Researcher: The target is a thioredoxin domain-containing protein from Poaceae.

Target sequence: MSLTTNVDVFKPPRRGYYWSYYIITSSQELESALAQTYPVVLMFWASWNEPCRVMMRPFRAMAVAKRWAAIFCQVDVDKFKDIVERYRVEALPTFLLLKQGVEKGRVVGAKVADLRTIIMANI

Starting binder sequence: PPSKEEIEEFQKYLAKMKKKKNPTVAELKKLIKLFLKNLYKMMKYLKKKSGGGGMFGFNFVTLNDDEIDEVLDELDEEALQEFAKFIKKFFQ

Folding the sequences together gives this model.
């Protein structure tokens, strides 16, 4: 195989593979992610909240480590109050794990071990 | 997109790592970092080319060198080994 086929070498595999995490910019984007057959991990956060900032490192690491098996999304609670209300998010950070729109796990607060546990159990 | 030199560096290191039975944590991190650097350059290129449509057009986050190092430091050895195994399988 020629080394000059660089675009083909890194072409993403079949649908559903995500190579990072996503920042939700519309409710339609969230619905598109939830419609996928892969699990979705939502991080509800705000830039002014220190526990959210602390959790960004482990969240990113888990997203990178599990990118081929789940969709990781970040939802800004100041921009998407309708989504916050829909999922009854009352504290920050909150992490939801959903499969085909059905909540399978929830972690409230900056609890890295609990987040890892729900990810390992469901992904 | 990643340069020819960057891809060749990754492919050469991958070939070395495929022959190694017990890579160190540092060797696993280097393999994964080279993979991610090339991947993120490709993802940025494809996002620009597509005009932001589809799943590749979602506002995905890519990581710079320092951020990649931070992620790799958060992963335990089992996670690094699993990631390296995925990379080796992906490029068989």
């Amino acid at each position: 195989m020629s080394l000059t086929t660089n675009v083909d070498v890194f072409k993403p595999p079949r649908r559903g593979y995500y190579w990072s995490y996503y920042i939700i910019t519309s409710s339609q984007e969230l619905e598109s992610a939830l419609a996928q057959t892969y699990p979705v991990v939502l991080m509800f956060w705000a830039s002014w909240n220190e526990p959210c900032r602390v959790m960004m490192r482990p969240f990113r690491a888990m997203a990178v480590a599990k990118r081929w098996a789940a969709i990781f999304c970040q939802v800004d609670v100041d921009k998407f109050k309708d989504i916050v209300e829909r999922y009854r998010v009352e504290a920050l950070p909150t992490f939801l794990l959903l499969k085909q729109g059905v909540e399978k796990g929830r972690v409230v607060g900056a609890k890295v071990a609990d987040l890892r546990t729900i990810i390992m159990a469901n992904i | 997109p990643p340069s020819k030199e960057e891809i060749e560096e990754f492919q050469k290191y991958l070939a070395k790592m495929k022959k190694k039975k017990n890579p160190t944590v540092a060797e696993l991190k280097k393999l994964i970092k080279l993979f991610l650097k090339n991947l993120y350059k490709m993802m940025k290129y494809l996002k620009k080319k597509s005009g932001g449509g589809g799943m590749f057009g979602f506002n995905f986050v890519t990581l710079n060198d320092d951020e990649i190092d931070e992620v790799l430091d958060e992963l335990d050895e089992e996670a690094l080994q699993e990631f390296a195994k995925f990379i080796k399988k992906f490029f068989q």

Modeller: All structures and binding effects discussed here are computed predictions, not measurements.

Researcher: The first trial is L63Y, in a binder loop. What happens?

Modeller: Computed binding goes down sharply. The binder's Leu63 rests against target Arg60, whereas the tyrosine variant has no reliable bound arrangement. A rigid, hydroxyl-bearing ring may fit there less well than leucine. The starting sequence remains the working design.

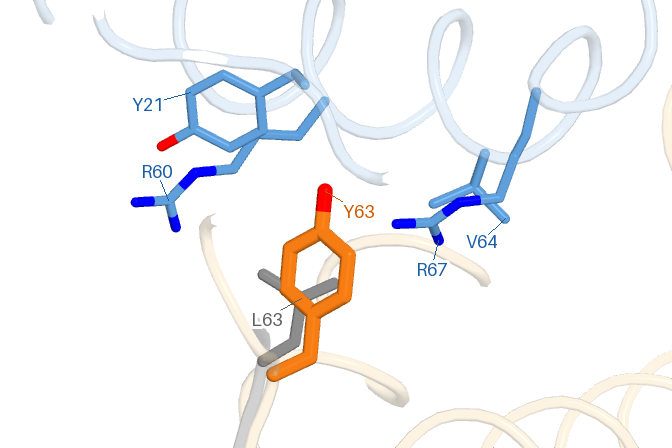
L63Y beside target Tyr21, Arg60, Val64 and Arg67, with the old side chain gray, the new one orange and target residues blue. Each close-up shows one of several predicted models, with close polar atoms joined by dashes; the text counts only contacts that most of the models share.

Researcher: What about N59S+L75F+A79T+F90R, which changes two loop positions and two in helix 4?

Modeller: The predicted effect is strongly positive, and this becomes the working design. The binder's Leu75 touches only Ala61 of a target helix, while Phe75 also covers Val64 and Ala65, plausibly burying more nonpolar surface. Binder position 90 trades packing against target Pro13 and Trp19 for hydrogen bonds from arginine to the target backbone at Val9 and Lys11. The binder's Tyr40 gains one to the backbone of target Trp19.

Meanwhile, binder position 59 loses its backbone hydrogen bond with target Ile23, and position 79, previously without a steady contact, just grazes target Ala65. Since the mutations arrive together, none can take the credit alone.

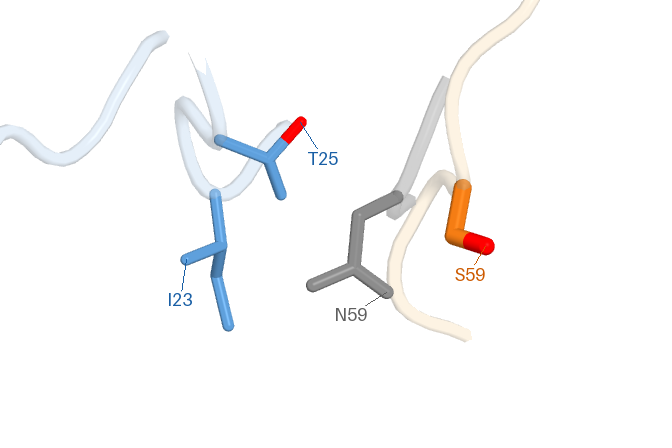
N59S with target Ile23 and Thr25.

Researcher: On that background, how does F75N fare?

Modeller: It is predicted to impair binding severely. The binder loses the ring covering target Ala61, Val64 and Ala65, and can no longer be placed with confidence. Those nonpolar side chains offer an amide no hydrogen bonds, which probably makes asparagine a poor partner. Phenylalanine stays.

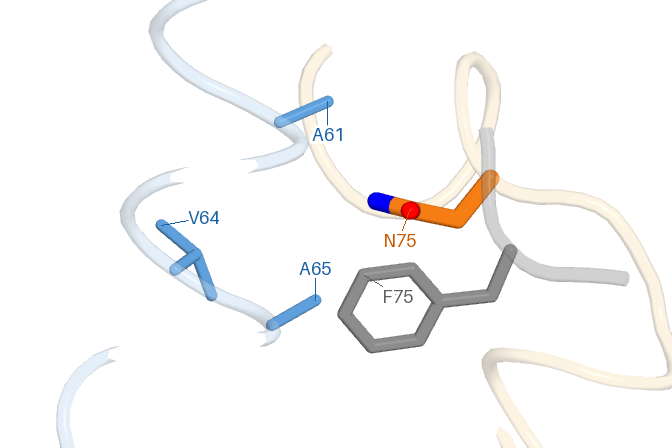
F75N with target Ala61, Val64 and Ala65.

Researcher: And M55H, in the loop after the binder's helix 2?

Modeller: Computed binding is essentially unchanged. The binder's Met55 only brushes target Arg15 and Gln36, and histidine finds no lasting partner, so there seems little to lose. Contacts from binder Phe35 and Tyr40 to target Trp19 also disappear without evident cost. The mutation is not kept.

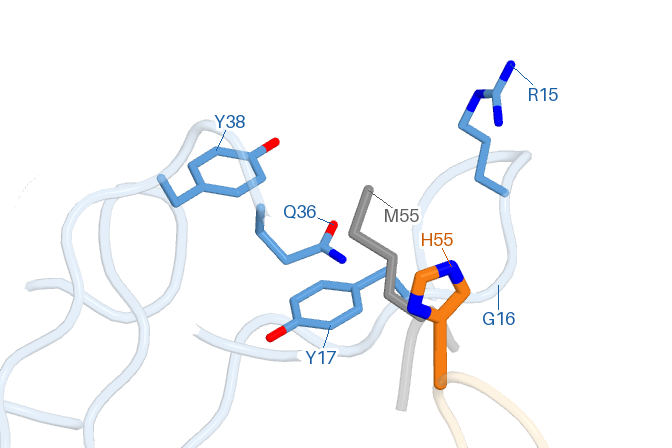
M55H with target Arg15, Tyr17 and Gln36.

Researcher: What does P2A do, near the binder's N terminus?

Modeller: Its predicted effect is strongly negative, so proline stays. Neither residue touches the target steadily, yet the binder shifts. Its Ile7, Phe10 and Phe35 lose contact with target Val7, Phe10 and Trp19 respectively, while its Phe83 gains target Ala65 and Trp68. Proline's rigidity may help set the start of helix 1, but contacts at the mutated position do not explain the result.

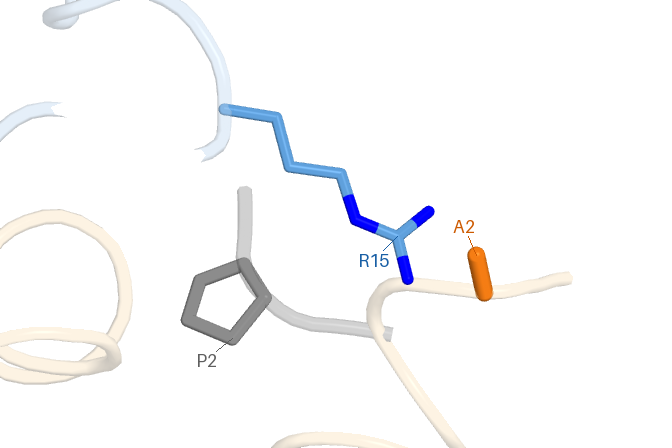
P2A with target Arg15, the old binder overlaid on the new pose.

Researcher: How about F75V?

Modeller: Computed binding goes down. Valine keeps target Ala61 and Ala65 but misses Val64. The binder moves, losing several contacts with target Trp19, although its Glu82 gains a salt bridge to target Lys66 and its Phe83 gains packing. Valine does less damage than asparagine, suggesting that both nonpolar character and reach matter here. The working design keeps Phe75.

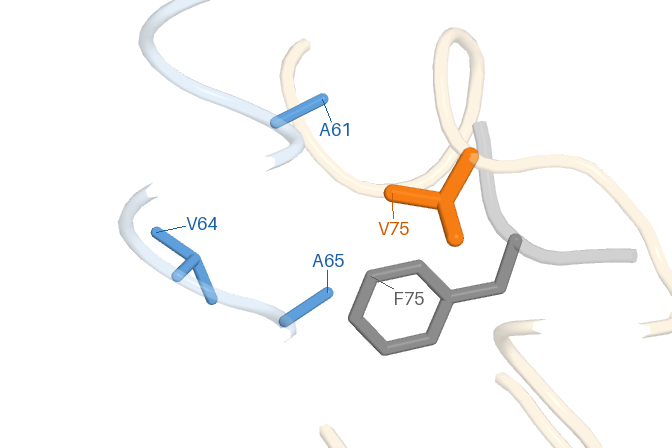
F75V with target Ala61, Val64 and Ala65.

Researcher: What follows from V71E, in the binder's helix 3?

Modeller: A large drop in computed binding. The binder's Val71 sits against target Arg60, Ala61 and Val64, and with glutamate no dependable complex emerges. Despite the nearby arginine, burying a charge against this largely nonpolar patch is probably costly. Valine is retained.

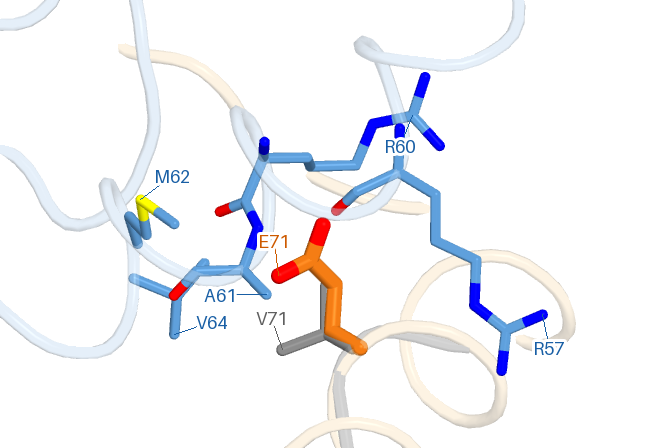
V71E overlaid on the earlier pose, with target Arg57, Arg60, Ala61 and Val64.

Researcher: The next trial combines M55F+V61N+V71F+F75V. What is the result?

Modeller: The set is predicted to impair binding greatly and is dropped. In the working design, Val61 hydrogen-bonds through its backbone to target Ser20 and Tyr21 and packs against the strand residues Tyr21 and Ile23. Binder Val71 and Phe75 cover the target helix, while Met55 is peripheral. The variant has no trustworthy placement. F75V is unfavorable alone, but the other mutations' shares cannot be separated.

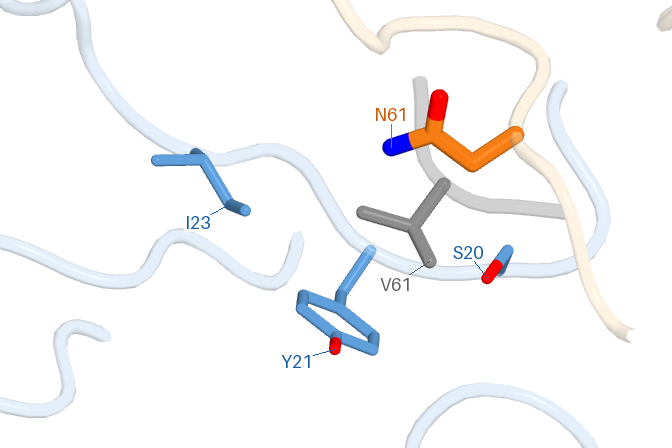
V61N overlaid on the earlier pose, with target Ser20, Tyr21 and Ile23.

Researcher: And V71W by itself?

Modeller: Computed binding goes down steeply. Valine's packing against target Arg60, Ala61 and Val64 gives way to an uncertain pose. Tryptophan is hydrophobic but probably too bulky. Together with glutamate, it suggests a site for something compact and nonpolar, so the binder keeps Val71.

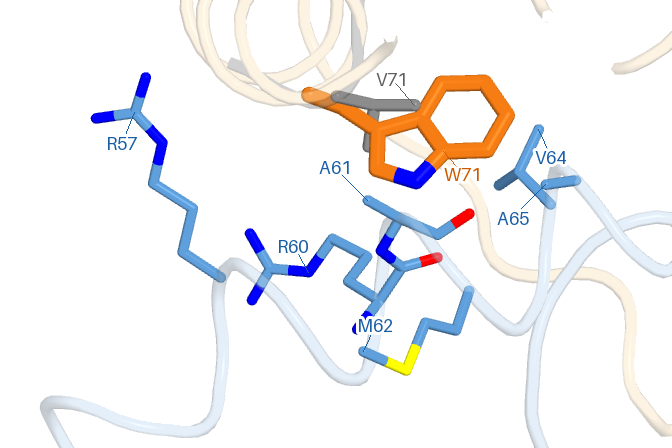
V71W overlaid on the earlier pose, with target Arg60, Ala61, Val64 and Ala65.

Researcher: What does M55V give?

Modeller: The predicted effect is neutral, and the working design stands. Methionine's glancing contacts with target Arg15 and Gln36 vanish, valine makes no steady replacement, and the binder's Arg90 picks up target Trp68. As with histidine, the position appears tolerant.

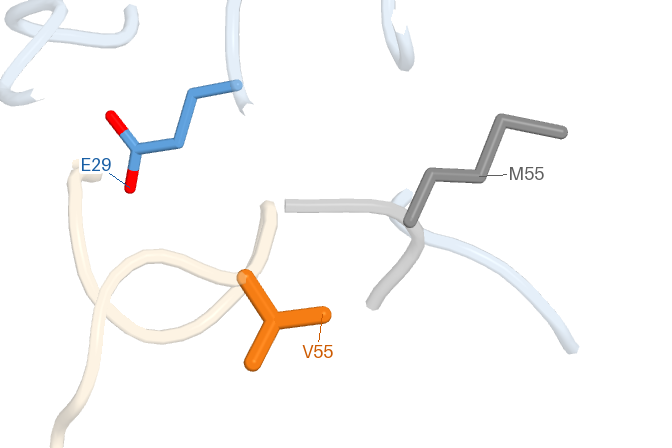
M55V with target Glu29, the old binder overlaid on the new pose.

Researcher: How does E67H, in helix 3, compare with the working design?

Modeller: It is predicted to impair binding heavily and is not adopted. The binder's Glu67 lies against target Arg60, while the histidine variant finds no convincing position. Glutamate's negative charge likely complements the arginine in a way that a mostly neutral ring cannot.

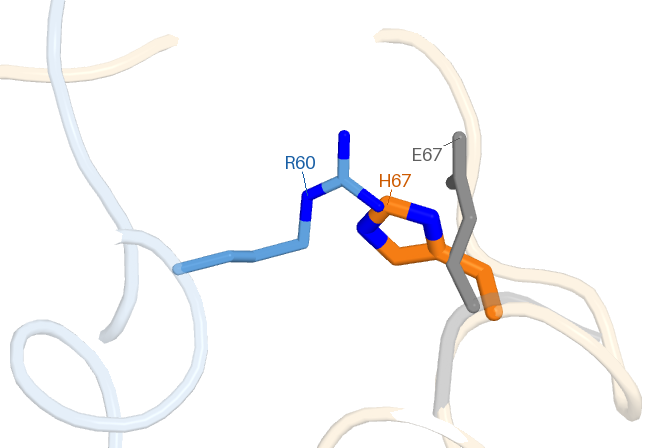
E67H overlaid on the earlier pose, with target Arg60.

Researcher: What about F35V+F58N+F60D+F91N?

Modeller: The predicted effect is very negative. In the working design, Phe35 in helix 2 meets target Phe10 and Trp19, and Phe91 in helix 4 meets target Val9 and Phe10. The binder's loop residues Phe58 and Phe60 share target Tyr22. With smaller or polar replacements, the complex is poorly defined. Lost aromatic packing is a likely cause, though no single ring is shown to be essential. All four stay.

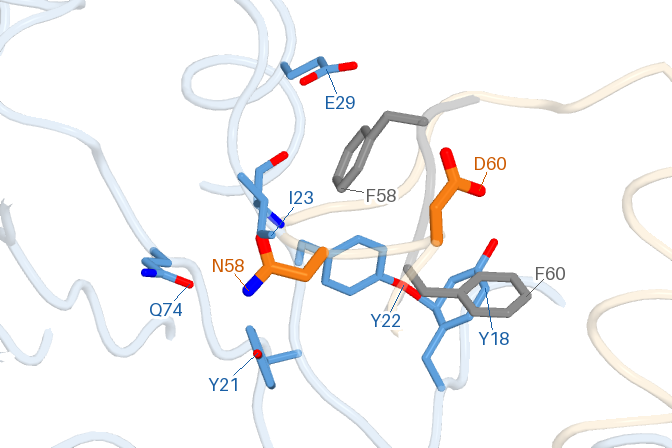
F58N+F60D overlaid on the earlier pose, with target Tyr18, Tyr22 and Glu29.

Researcher: And E70F, in helix 3?

Modeller: Computed binding goes down, so glutamate remains. The binder's Glu70 forms a salt bridge with target Arg60, whereas phenylalanine leans on target Arg57. Hydrogen bonds from binder Tyr40 and Val61 to target Trp19 and Ser20 also go. The new packing apparently fails to repay the lost polar interactions.

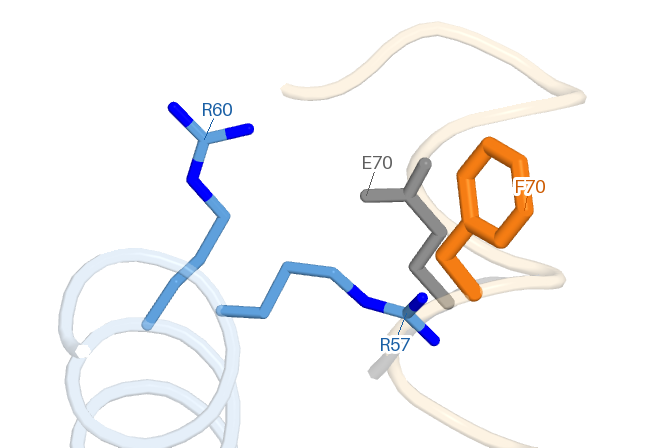
E70F with target Arg57 and Arg60.

Researcher: What happens with L39E, in helix 2?

Modeller: Computed binding goes up, and the mutation joins the working design. The binder's Leu39 packs against target Phe10 and Trp19, while glutamate forms a salt bridge with target Arg67. Other contacts rearrange: binder Phe60 and Val61 gain target Trp19 and Tyr22 respectively, and binder Phe35 and Tyr40 let go of that tryptophan. A charge can plausibly replace hydrophobic packing here because an opposite charge is within reach.

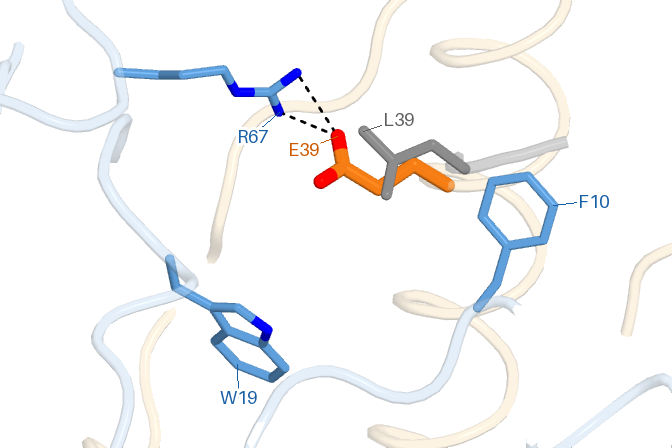
L39E with target Phe10, Trp19 and Arg67.

Researcher: How does F86N, in helix 4, fare?

Modeller: It is predicted to improve binding and is carried forward. Both phenylalanine and asparagine lie against target Trp68, so this contact does not seem to need a large ring. Elsewhere, binder Phe35 gains packing with target Arg67, and binder Ser59 loses a backbone hydrogen bond to target Glu29. These changes do not clearly explain the gain.

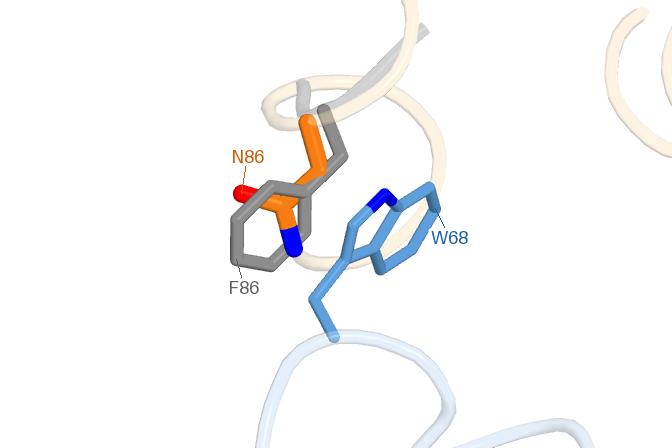
F86N with target Trp68.

Researcher: What comes of Y45S+G54I+F60W+L63D?

Modeller: Computed binding goes far down, and the set is discarded. Beforehand, the binder's Tyr45 skims target Val7, its Gly54 has no steady partner, its Phe60 meets target Trp19 and Tyr22, and its Leu63 meets target Arg60. Afterwards, no pose is reliable. Altered packing or reduced loop flexibility could be responsible, but this trial cannot distinguish them.

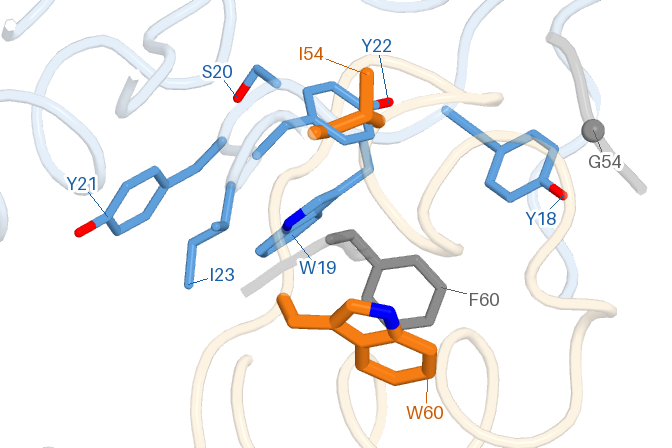
F60W+G54I overlaid on the earlier pose, with target Tyr18, Trp19, Tyr21 and Tyr22.

Researcher: And L63W?

Modeller: The predicted effect is negative, so leucine stays. Tryptophan keeps leucine's contact with target Arg60 and adds target Tyr21 and Val64. However, binder Val71 loses target Arg60, and binder Phe35 loses target Arg67. An aromatic ring here may disturb neighboring packing. Size alone does not explain why tyrosine costs more, though that trial uses a different background.

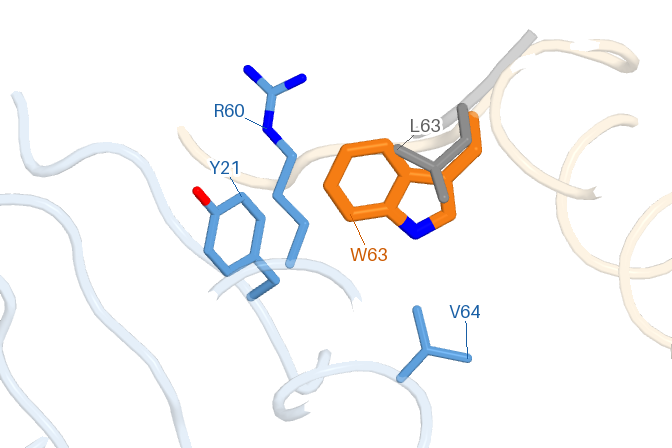
L63W with target Tyr21, Arg60 and Val64.

Researcher: Which design ranks highest overall?

Modeller: The one carrying L39E+N59S+L75F+A79T+F86N+F90R. Its computed binding is far above that of the start, and its interface is predicted with confidence.

Final binder sequence: PPSKEEIEEFQKYLAKMKKKKNPTVAELKKLIKLFLKNEYKMMKYLKKKSGGGGMFGFSFVTLNDDEIDEVLDEFDEETLQEFAKNIKKRFQ

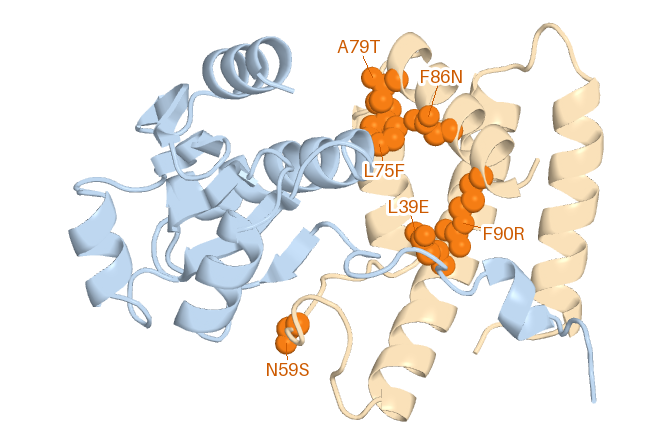
The whole final complex, with the target pale blue, the binder pale orange and side chains that differ from the start as orange spheres.

Researcher: What does this target want from a binder?

Modeller: The predictions favor nonpolar cover for the target helix at Ala61, Val64 and Ala65, with a compact valine at binder position 71 and phenylalanine at 75. Around that patch they favor acidic partners for arginines: binder Glu39 pairs with target Arg67, Glu67 with target Arg60, and Glu74 with target Arg57. Glutamate is also preferred to phenylalanine at binder position 70, and leucine to either ring tried at 63.

Along the target strand, binder Ser59 and Val61 pair backbone to backbone with target Ile23 and Tyr21. Binder Phe58 and Phe60 cover target Tyr22, while binder Phe35 and Phe91 cover target Phe10, although these positions are only changed in groups. Binder position 55 tolerates histidine or valine, and 86 does better with asparagine than phenylalanine.

On the binder, the predictions argue against charge or bulk at 71, small or polar residues at 75, histidine at 67, stripping several interface rings at once, and exchanging Pro2 for alanine, even though that proline has no steady contact with the target.